# Mutations in a nanobody modelled against an ArsR family regulator

The target was an ArsR family transcriptional regulator from Actinomycetes: MPDVDVFTALANPTRREVLRLLREDGPHPVNRLAGRFDMRRPSFSEHLRLLKDAGLVTERRDGRERVYSLRAEPLHELAGWLAPYESFWSARLGDLAALLEAEDD

The starting binder was a 121-residue nanobody (VHH): EVQLLESGGGEVQPGGSLRLSCAASGFISSDSYSHWYRQAPGKQREWVSTIFSNGLTFYASSVKGRFTISRDNAKNTLYLQMSSLRAEDTAVYYCAKEEYNRRTKTSTVYWGQGTLVTVKP

Predicted complex (target, then binder):
């Protein structure tokens, strides 16, 4: 049983922004990642701990720096939770895709 | 021991294309991520792209739409297809494998030796 579940880890906008940065800009040394946020370092470190305990980030050493990387596998649980609702928006996206293909020239 | 060997670098004109390869040898778990990085002269090494164990890919904004990461698991080979190359893409390109330890929730990264890509000005 993980120490922190994925839904709890994602409930905070700072933690979601950390994940976005790691997705878009790749692995970050902790100092550079923390510099993207206006908060005290102990508060930021707690966000990283929650993400790590949920399995959504991992850390490694790179010389004198700790580097954080995105782990996407636990997001499968979220995708599974959302799956029964997918039809609400998949049909509309399919309708839009069909319209765009009909206009493709 | 895990060893990574890049190939496919060379000189190319702006707008041209190259395909880089990274052959892996040694034992690598299936729960590993693969990356491309690059380092231009006098600059820090920068992340280029990642392919996750399930095949999902992500790219740095500077290369999105121009570069494609892929792999061939049967050959233990990682690829980077580069197109619409620009002078700022000139760098030594490195592949890397990141292996996750579920118990410690930390990773180990293995690096290749690099292959030089030069885009003439």

The site centred on target strand residues Thr58, Glu59, Arg60, Ser69 and Leu70, together with Arg71 in a loop and Arg23, Lys52, Asp53 and Glu73 in helices. The binder's CDR3 loop ran along the Thr58 strand, while CDR1 and CDR2 met the target between Leu70 and Glu73. Residues are numbered sequentially along each chain, not by an antibody scheme. All structures and outcomes were computed, not measured.

Each mutant was compared with the parent sequence, meaning the best design up to that point.

## Tyr33Asp

When the binder carried Tyr33Asp, its predicted affinity rose. In CDR1, Tyr33 had packed against target Arg71 and Glu73 and hydrogen-bonded to the latter, whereas Asp33 only grazed target Leu70. Binder Arg102 gained a salt bridge to Glu73, and binder Asp31 no longer sat near that like charge. Better charge pairing may have outweighed the lost packing. This mutant became the parent sequence.

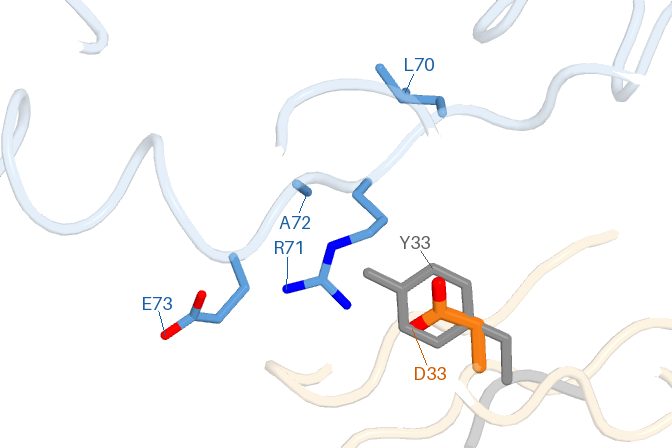
Tyr33Asp, with the old side chain in gray, the new one in orange, and target Leu70, Arg71, Ala72 and Glu73 in blue. The close-ups each come from a single predicted structure, whose polar contacts are dashed; the description keeps to bonds found in a majority of the models.

## Ser107Met

Ser107Met appeared highly detrimental to predicted binding. In CDR3, Ser107 had hydrogen-bonded to target Thr58 through both side chain and backbone, and had paired with the backbone of target Glu59. The mutant could not be placed reliably. Methionine lacks the hydroxyl and was probably too long to sit so close to the strand.

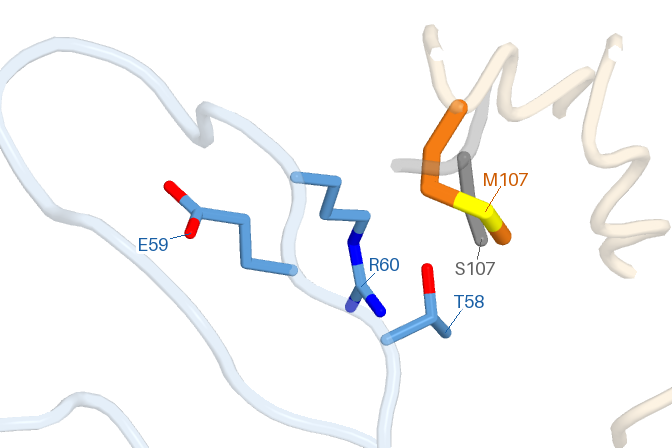
Ser107Met superimposed on the parent pose, with target Thr58, Glu59 and Arg60.

## Asn54Asp

Asn54Asp sharply lowered the computed affinity. This CDR2 asparagine had made no consistent target contact, so lost contacts did not explain why the binding mode became uncertain. The added negative charge may have been repelled by nearby target Glu73.

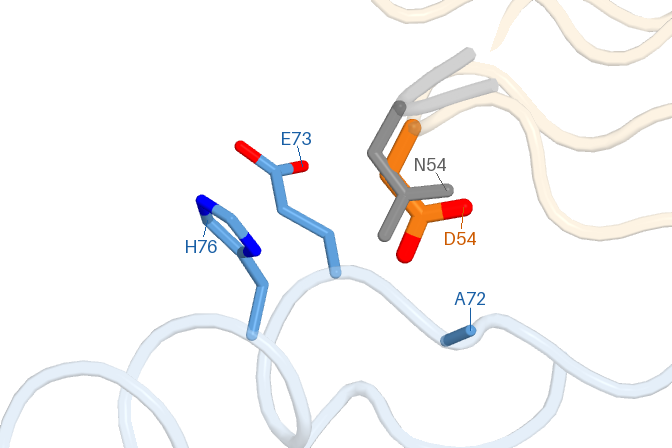
Asn54Asp, with target Ala72, Glu73 and His76.

## Tyr100Asp

With Tyr100Asp, the binder was predicted to rank far below the parent sequence. The CDR3 tyrosine had rested against target Thr58 and Arg71, and no dependable pose emerged without it. Although aspartate can pair with arginine, its short side chain presumably could not replace the broad surface of the ring.

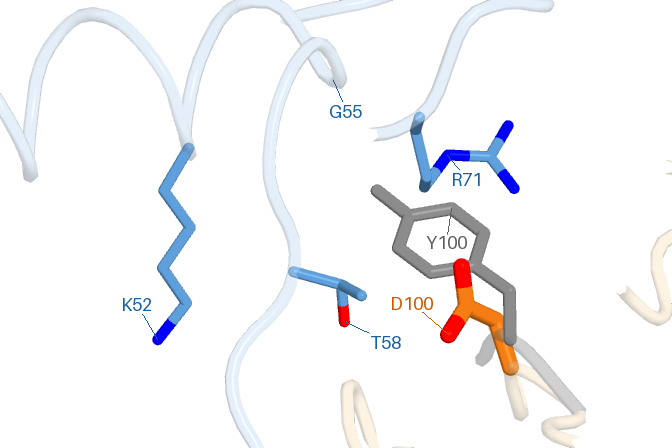
Tyr100Asp overlaid on the parent pose, with target Lys52, Gly55, Thr58 and Arg71.

## Tyr100Arg

In the Tyr100Arg mutant, the modelled hold on the target was much weaker. The complex was again poorly defined. Arginine offered length but would have brought a positive charge toward target Arg71. The failure of both charges suggested that aromatic packing was what this position supplied.

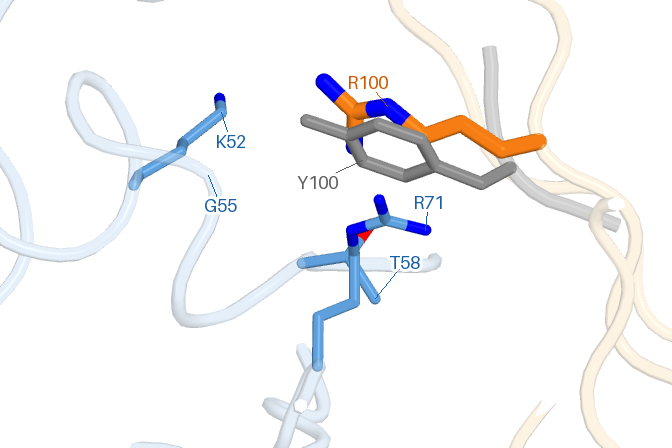
Tyr100Arg overlaid on the parent pose, with target Lys52, Gly55, Thr58 and Arg71.

## Phe58Trp and Thr106Gln

When the binder carried Phe58Trp and Thr106Gln, its expected affinity fell steeply. Binder Phe58 in CDR2 had lain against target Arg23, and Thr106 in CDR3 had lightly touched target Lys52, Thr58 and Glu59. Both replacements added bulk, so crowding was plausible, but the mutant had no trustworthy pose and neither mutation could be blamed alone.

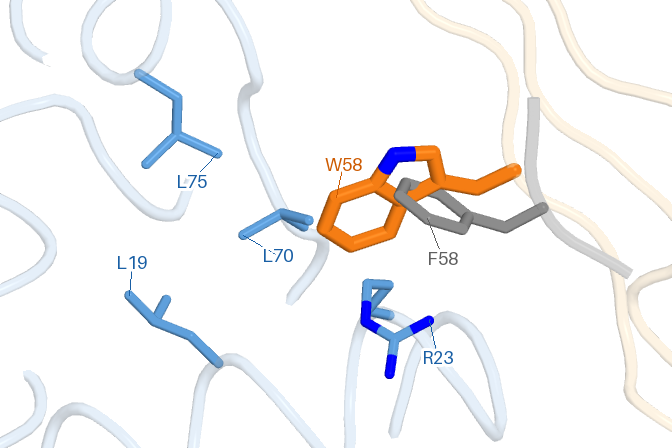
Phe58Trp, with target Leu19, Arg23, Leu70 and Leu75.

## Arg102Tyr

Arg102Tyr appeared detrimental to modelled binding. In CDR3, Arg102 had formed a salt bridge with target Glu73 while lying near the like charge of target Arg71. Tyrosine removed both interactions and merely brushed Arg71, suggesting that the salt bridge had been worth more than the repulsion cost.

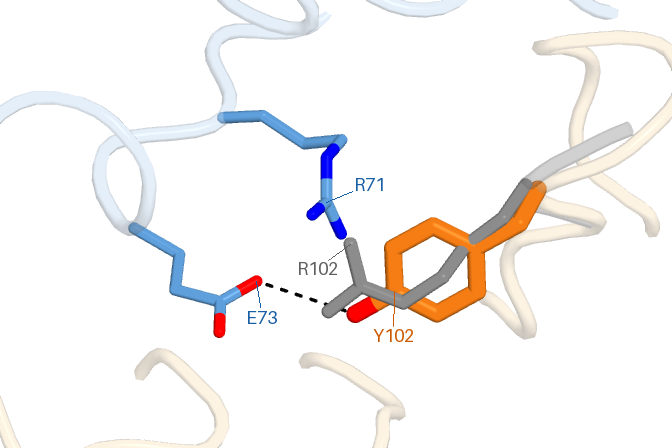
Arg102Tyr, with target Arg71 and Glu73.

## Lys105Tyr

Lys105Tyr lowered the predicted affinity. This CDR3 lysine had formed a salt bridge with target Asp3, packed against target Lys52 and Asp53, and bonded through its backbone to target Thr58. Tyrosine kept the packing and backbone bond, reached target Gly55, and hydrogen-bonded to Asp3 and to the target backbone at Asp53 and Glu59. These extra contacts apparently did not compensate for losing a positive charge beside acidic residues.

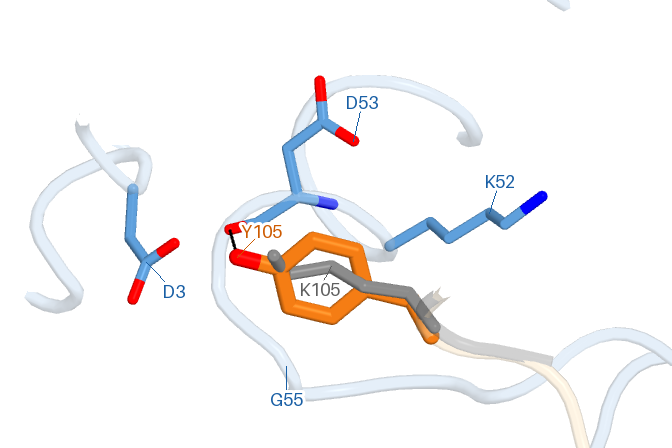
Lys105Tyr, with target Asp3, Lys52, Asp53 and Gly55.

## Thr106Asp

With Thr106Asp, the binder ranked above the parent sequence in predicted binding. Threonine had made only glancing contacts, whereas aspartate formed a salt bridge with target Lys52. That pairing seemed to outweigh two new approaches between like charges, binder Asp106 to target Glu59 and binder Asp31 to target Glu73. The mutation was carried forward alongside Tyr33Asp.

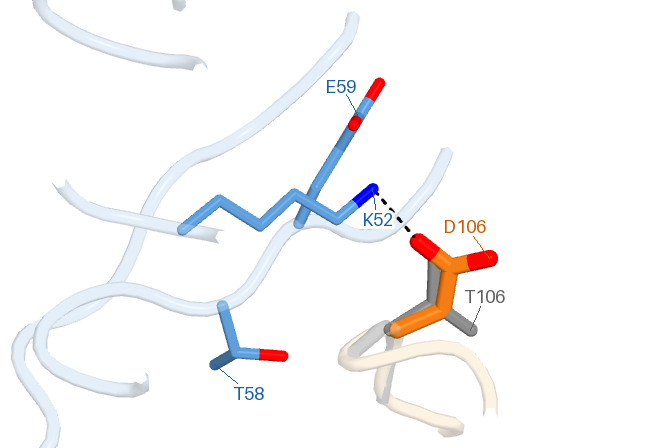
Thr106Asp, with target Lys52, Thr58 and Glu59.

## Phe52Val and Asp106Ser

In the mutant combining Phe52Val and Asp106Ser, the computed hold on the target was far weaker. Binder Phe52 in CDR2 had packed against target Leu70, but the smaller valine found no lasting contact. Serine at binder position 106 gave up the salt bridge to target Lys52. A hydrophobic contact and a charge pair vanished together, so their contributions could not be separated.

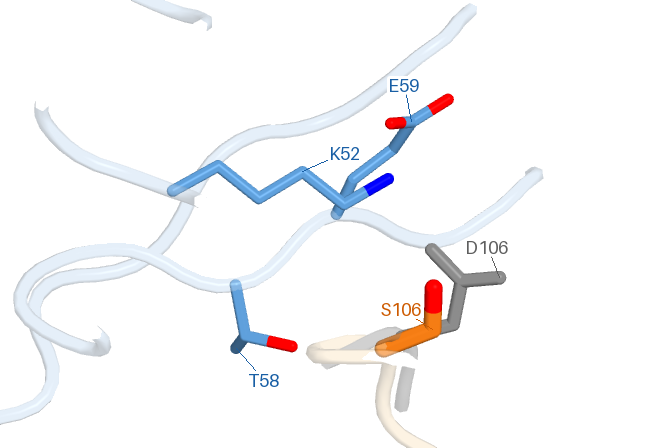
Asp106Ser, with target Lys52, Thr58 and Glu59.

## Asp31Asn and Glu98Asp

When the binder carried Asp31Asn and Glu98Asp, its predicted affinity dropped greatly. Asp31 in CDR1 had formed a salt bridge with target Arg71. Glu98 in CDR3 had formed another with target Arg60 and hydrogen-bonded to target Ser69. Neutralizing the first acid and shortening the second left only marginal contacts, and binder Lys105 also stopped packing against target Asp53. Either mutation could have contributed.

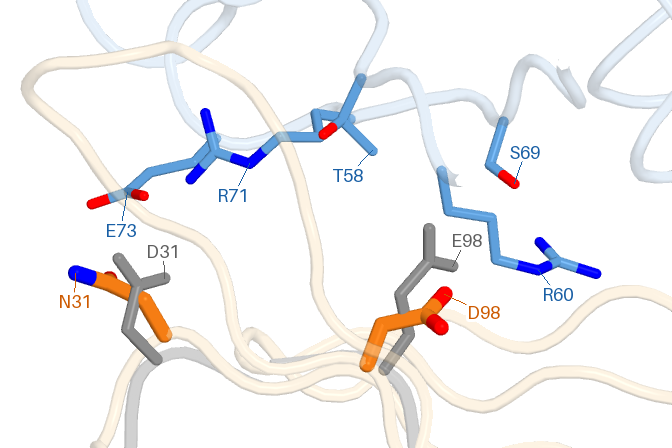
Asp31Asn and Glu98Asp, with target Thr58, Arg60, Ser69, Arg71 and Glu73.

## Tyr100Asp and Lys105Gln

Tyr100Asp with Lys105Gln appeared severely detrimental to computed binding. The pair removed the ring that lay on target Thr58 and Arg71 and the charge that paired with target Asp3, and no credible complex resulted. Tyr100Asp alone had been very damaging in an earlier parent sequence, so the effect of glutamine remained unclear.

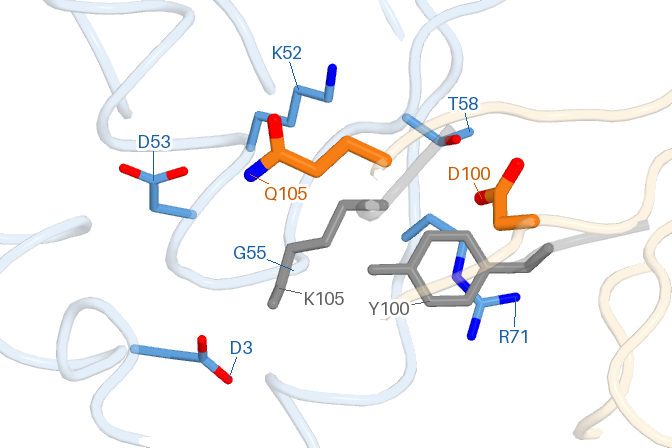
Tyr100Asp and Lys105Gln superimposed on the parent pose, with target Asp3, Lys52, Asp53, Gly55, Thr58 and Arg71.

## Lys105Gly

Lys105Gly greatly reduced the modelled affinity. Glycine made only a main-chain hydrogen bond with target Glu59, losing the salt bridge to target Asp3 and the packing against target Lys52 and Asp53. Tyrosine had preserved that packing at a smaller cost, which suggested that both the charge and the hydrocarbon stem of lysine mattered. Glycine may also have loosened the loop.

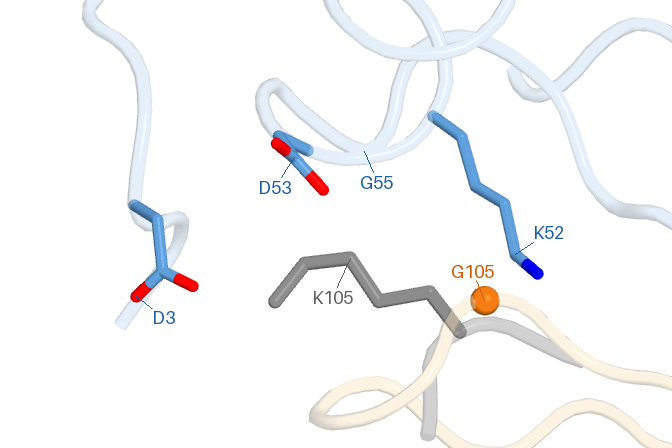
Lys105Gly, with target Asp3, Lys52, Asp53 and Gly55.

## Glu98Asn

With Glu98Asn, the binder was expected to rank below the parent sequence. The shorter, neutral side chain lost the salt bridge to target Arg60 and the hydrogen bond to target Ser69, only skimming those residues and target Thr58. Binder Lys105 also lost its packing against target Asp53, hinting at an effect further along CDR3.

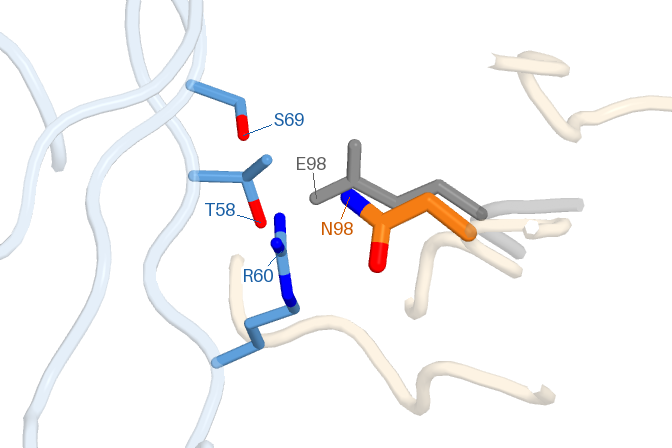
Glu98Asn, with target Thr58, Arg60 and Ser69.

## Glu98Asp

In the Glu98Asp mutant, the predicted hold on the target was weaker. Aspartate packed against target Arg60 and kept the salt bridge, but lost the hydrogen bond to target Ser69. Charge alone thus seemed insufficient, and the extra methylene of glutamate probably let it reach both partners. The larger loss in the earlier double mutant implied that Asp31Asn had added a cost.

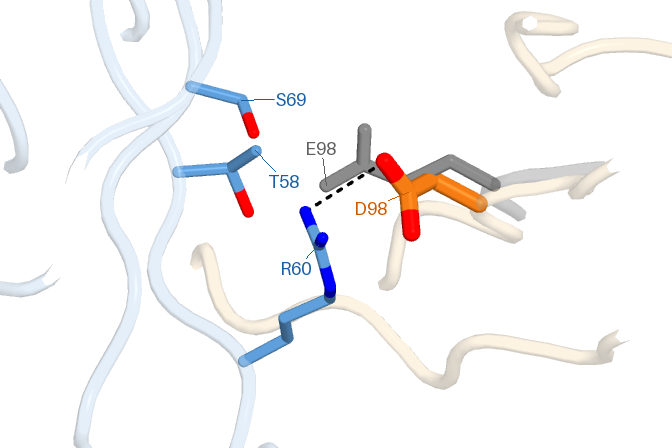
Glu98Asp, with target Thr58, Arg60 and Ser69.

## Asp33Phe and Phe58Leu

When the binder carried Asp33Phe and Phe58Leu, its computed affinity rose. In the parent sequence, Asp33 had by then formed a salt bridge with target Arg71, and phenylalanine replaced this with packing across target Thr58, Ser69 and Arg71. At binder position 58, leucine kept the contact with target Arg23 but not that with target Leu70.

Binder Phe52 gained packing against target Glu73, and binder Ser53 gained side-chain and backbone hydrogen bonds to it. Binder Asp31 and Arg102 lost their salt bridges, although Asp31 also escaped the like charge of Glu73. Packing and hydrogen bonds apparently more than replaced the charge pairs, but neither mutation was tested alone. Both were carried forward.

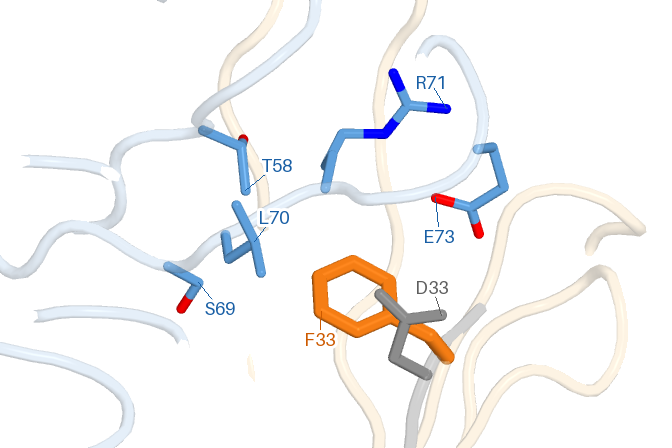
Asp33Phe, with target Thr58, Ser69, Leu70, Arg71 and Glu73.

## Glu98Asn in the binder with Phe33 and Leu58

In this background, Glu98Asn appeared strongly detrimental to predicted binding. The bonds to target Arg60 and Ser69 were lost, and the binder adopted a different pose in which Asn98 lay against target Pro29. Glutamate may therefore have helped to set the orientation of the whole binder.

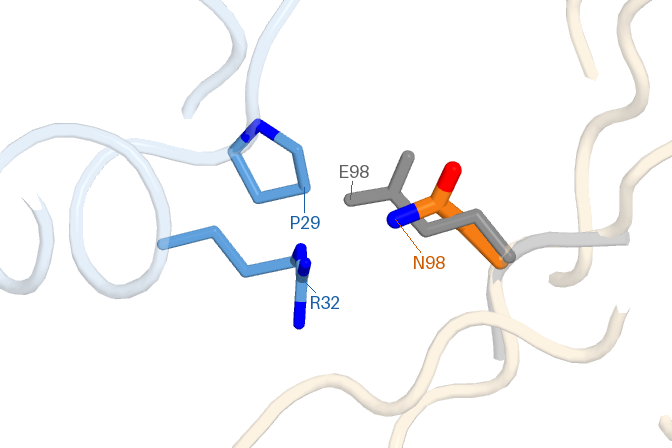
Glu98Asn, with the parent binder superimposed on the new pose beside target Pro29 and Arg32.

## The final design and the target's preferences

The best design overall had this sequence: EVQLLESGGGEVQPGGSLRLSCAASGFISSDSFSHWYRQAPGKQREWVSTIFSNGLTLYASSVKGRFTISRDNAKNTLYLQMSSLRAEDTAVYYCAKEEYNRRTKDSTVYWGQGTLVTVKP

It differed from the start by Tyr33Phe, Phe58Leu and Thr106Asp. Its predicted binding was far better, and its interface was modelled with confidence.

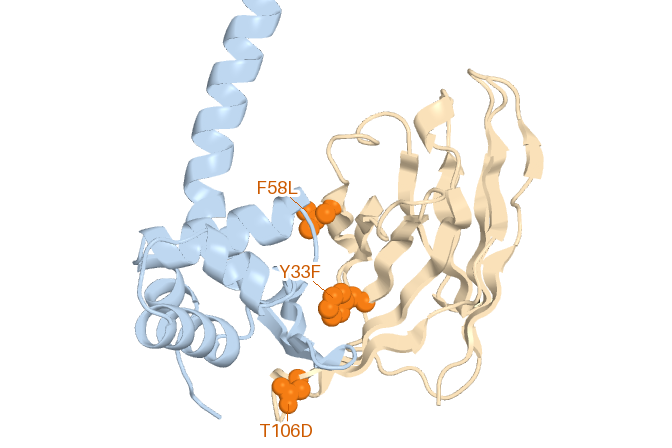
The final complex, with the target in pale blue, the binder in pale orange and the side chains that differ from the start as orange spheres.

The predictions favored a CDR3 fitted closely to the target's Thr58 strand, with a small hydroxyl side chain at binder position 107 and an aromatic ring at 100. Around these they favored matched charges: glutamate at 98 for target Arg60 and Ser69, lysine at 105 for target Asp3, and aspartate at 106 for target Lys52. Outside CDR3, the preferred binder combined Phe33 with Leu58, kept Phe52 and Ser53 against target Glu73, and retained framework Trp47 against target Asp25 to Pro27.

The predictions disfavored a long side chain at binder position 107, either charge at 100, an acid at 54, a shorter or neutral residue at 98, and loss of the positive charge at 105 or, while it paired with target Glu73, at 102. Tryptophan at 58 and valine at 52 fared poorly but were seen only in double mutants. Overall, modelled binding appeared to depend more on suitable charge and reach than on simply adding contacts.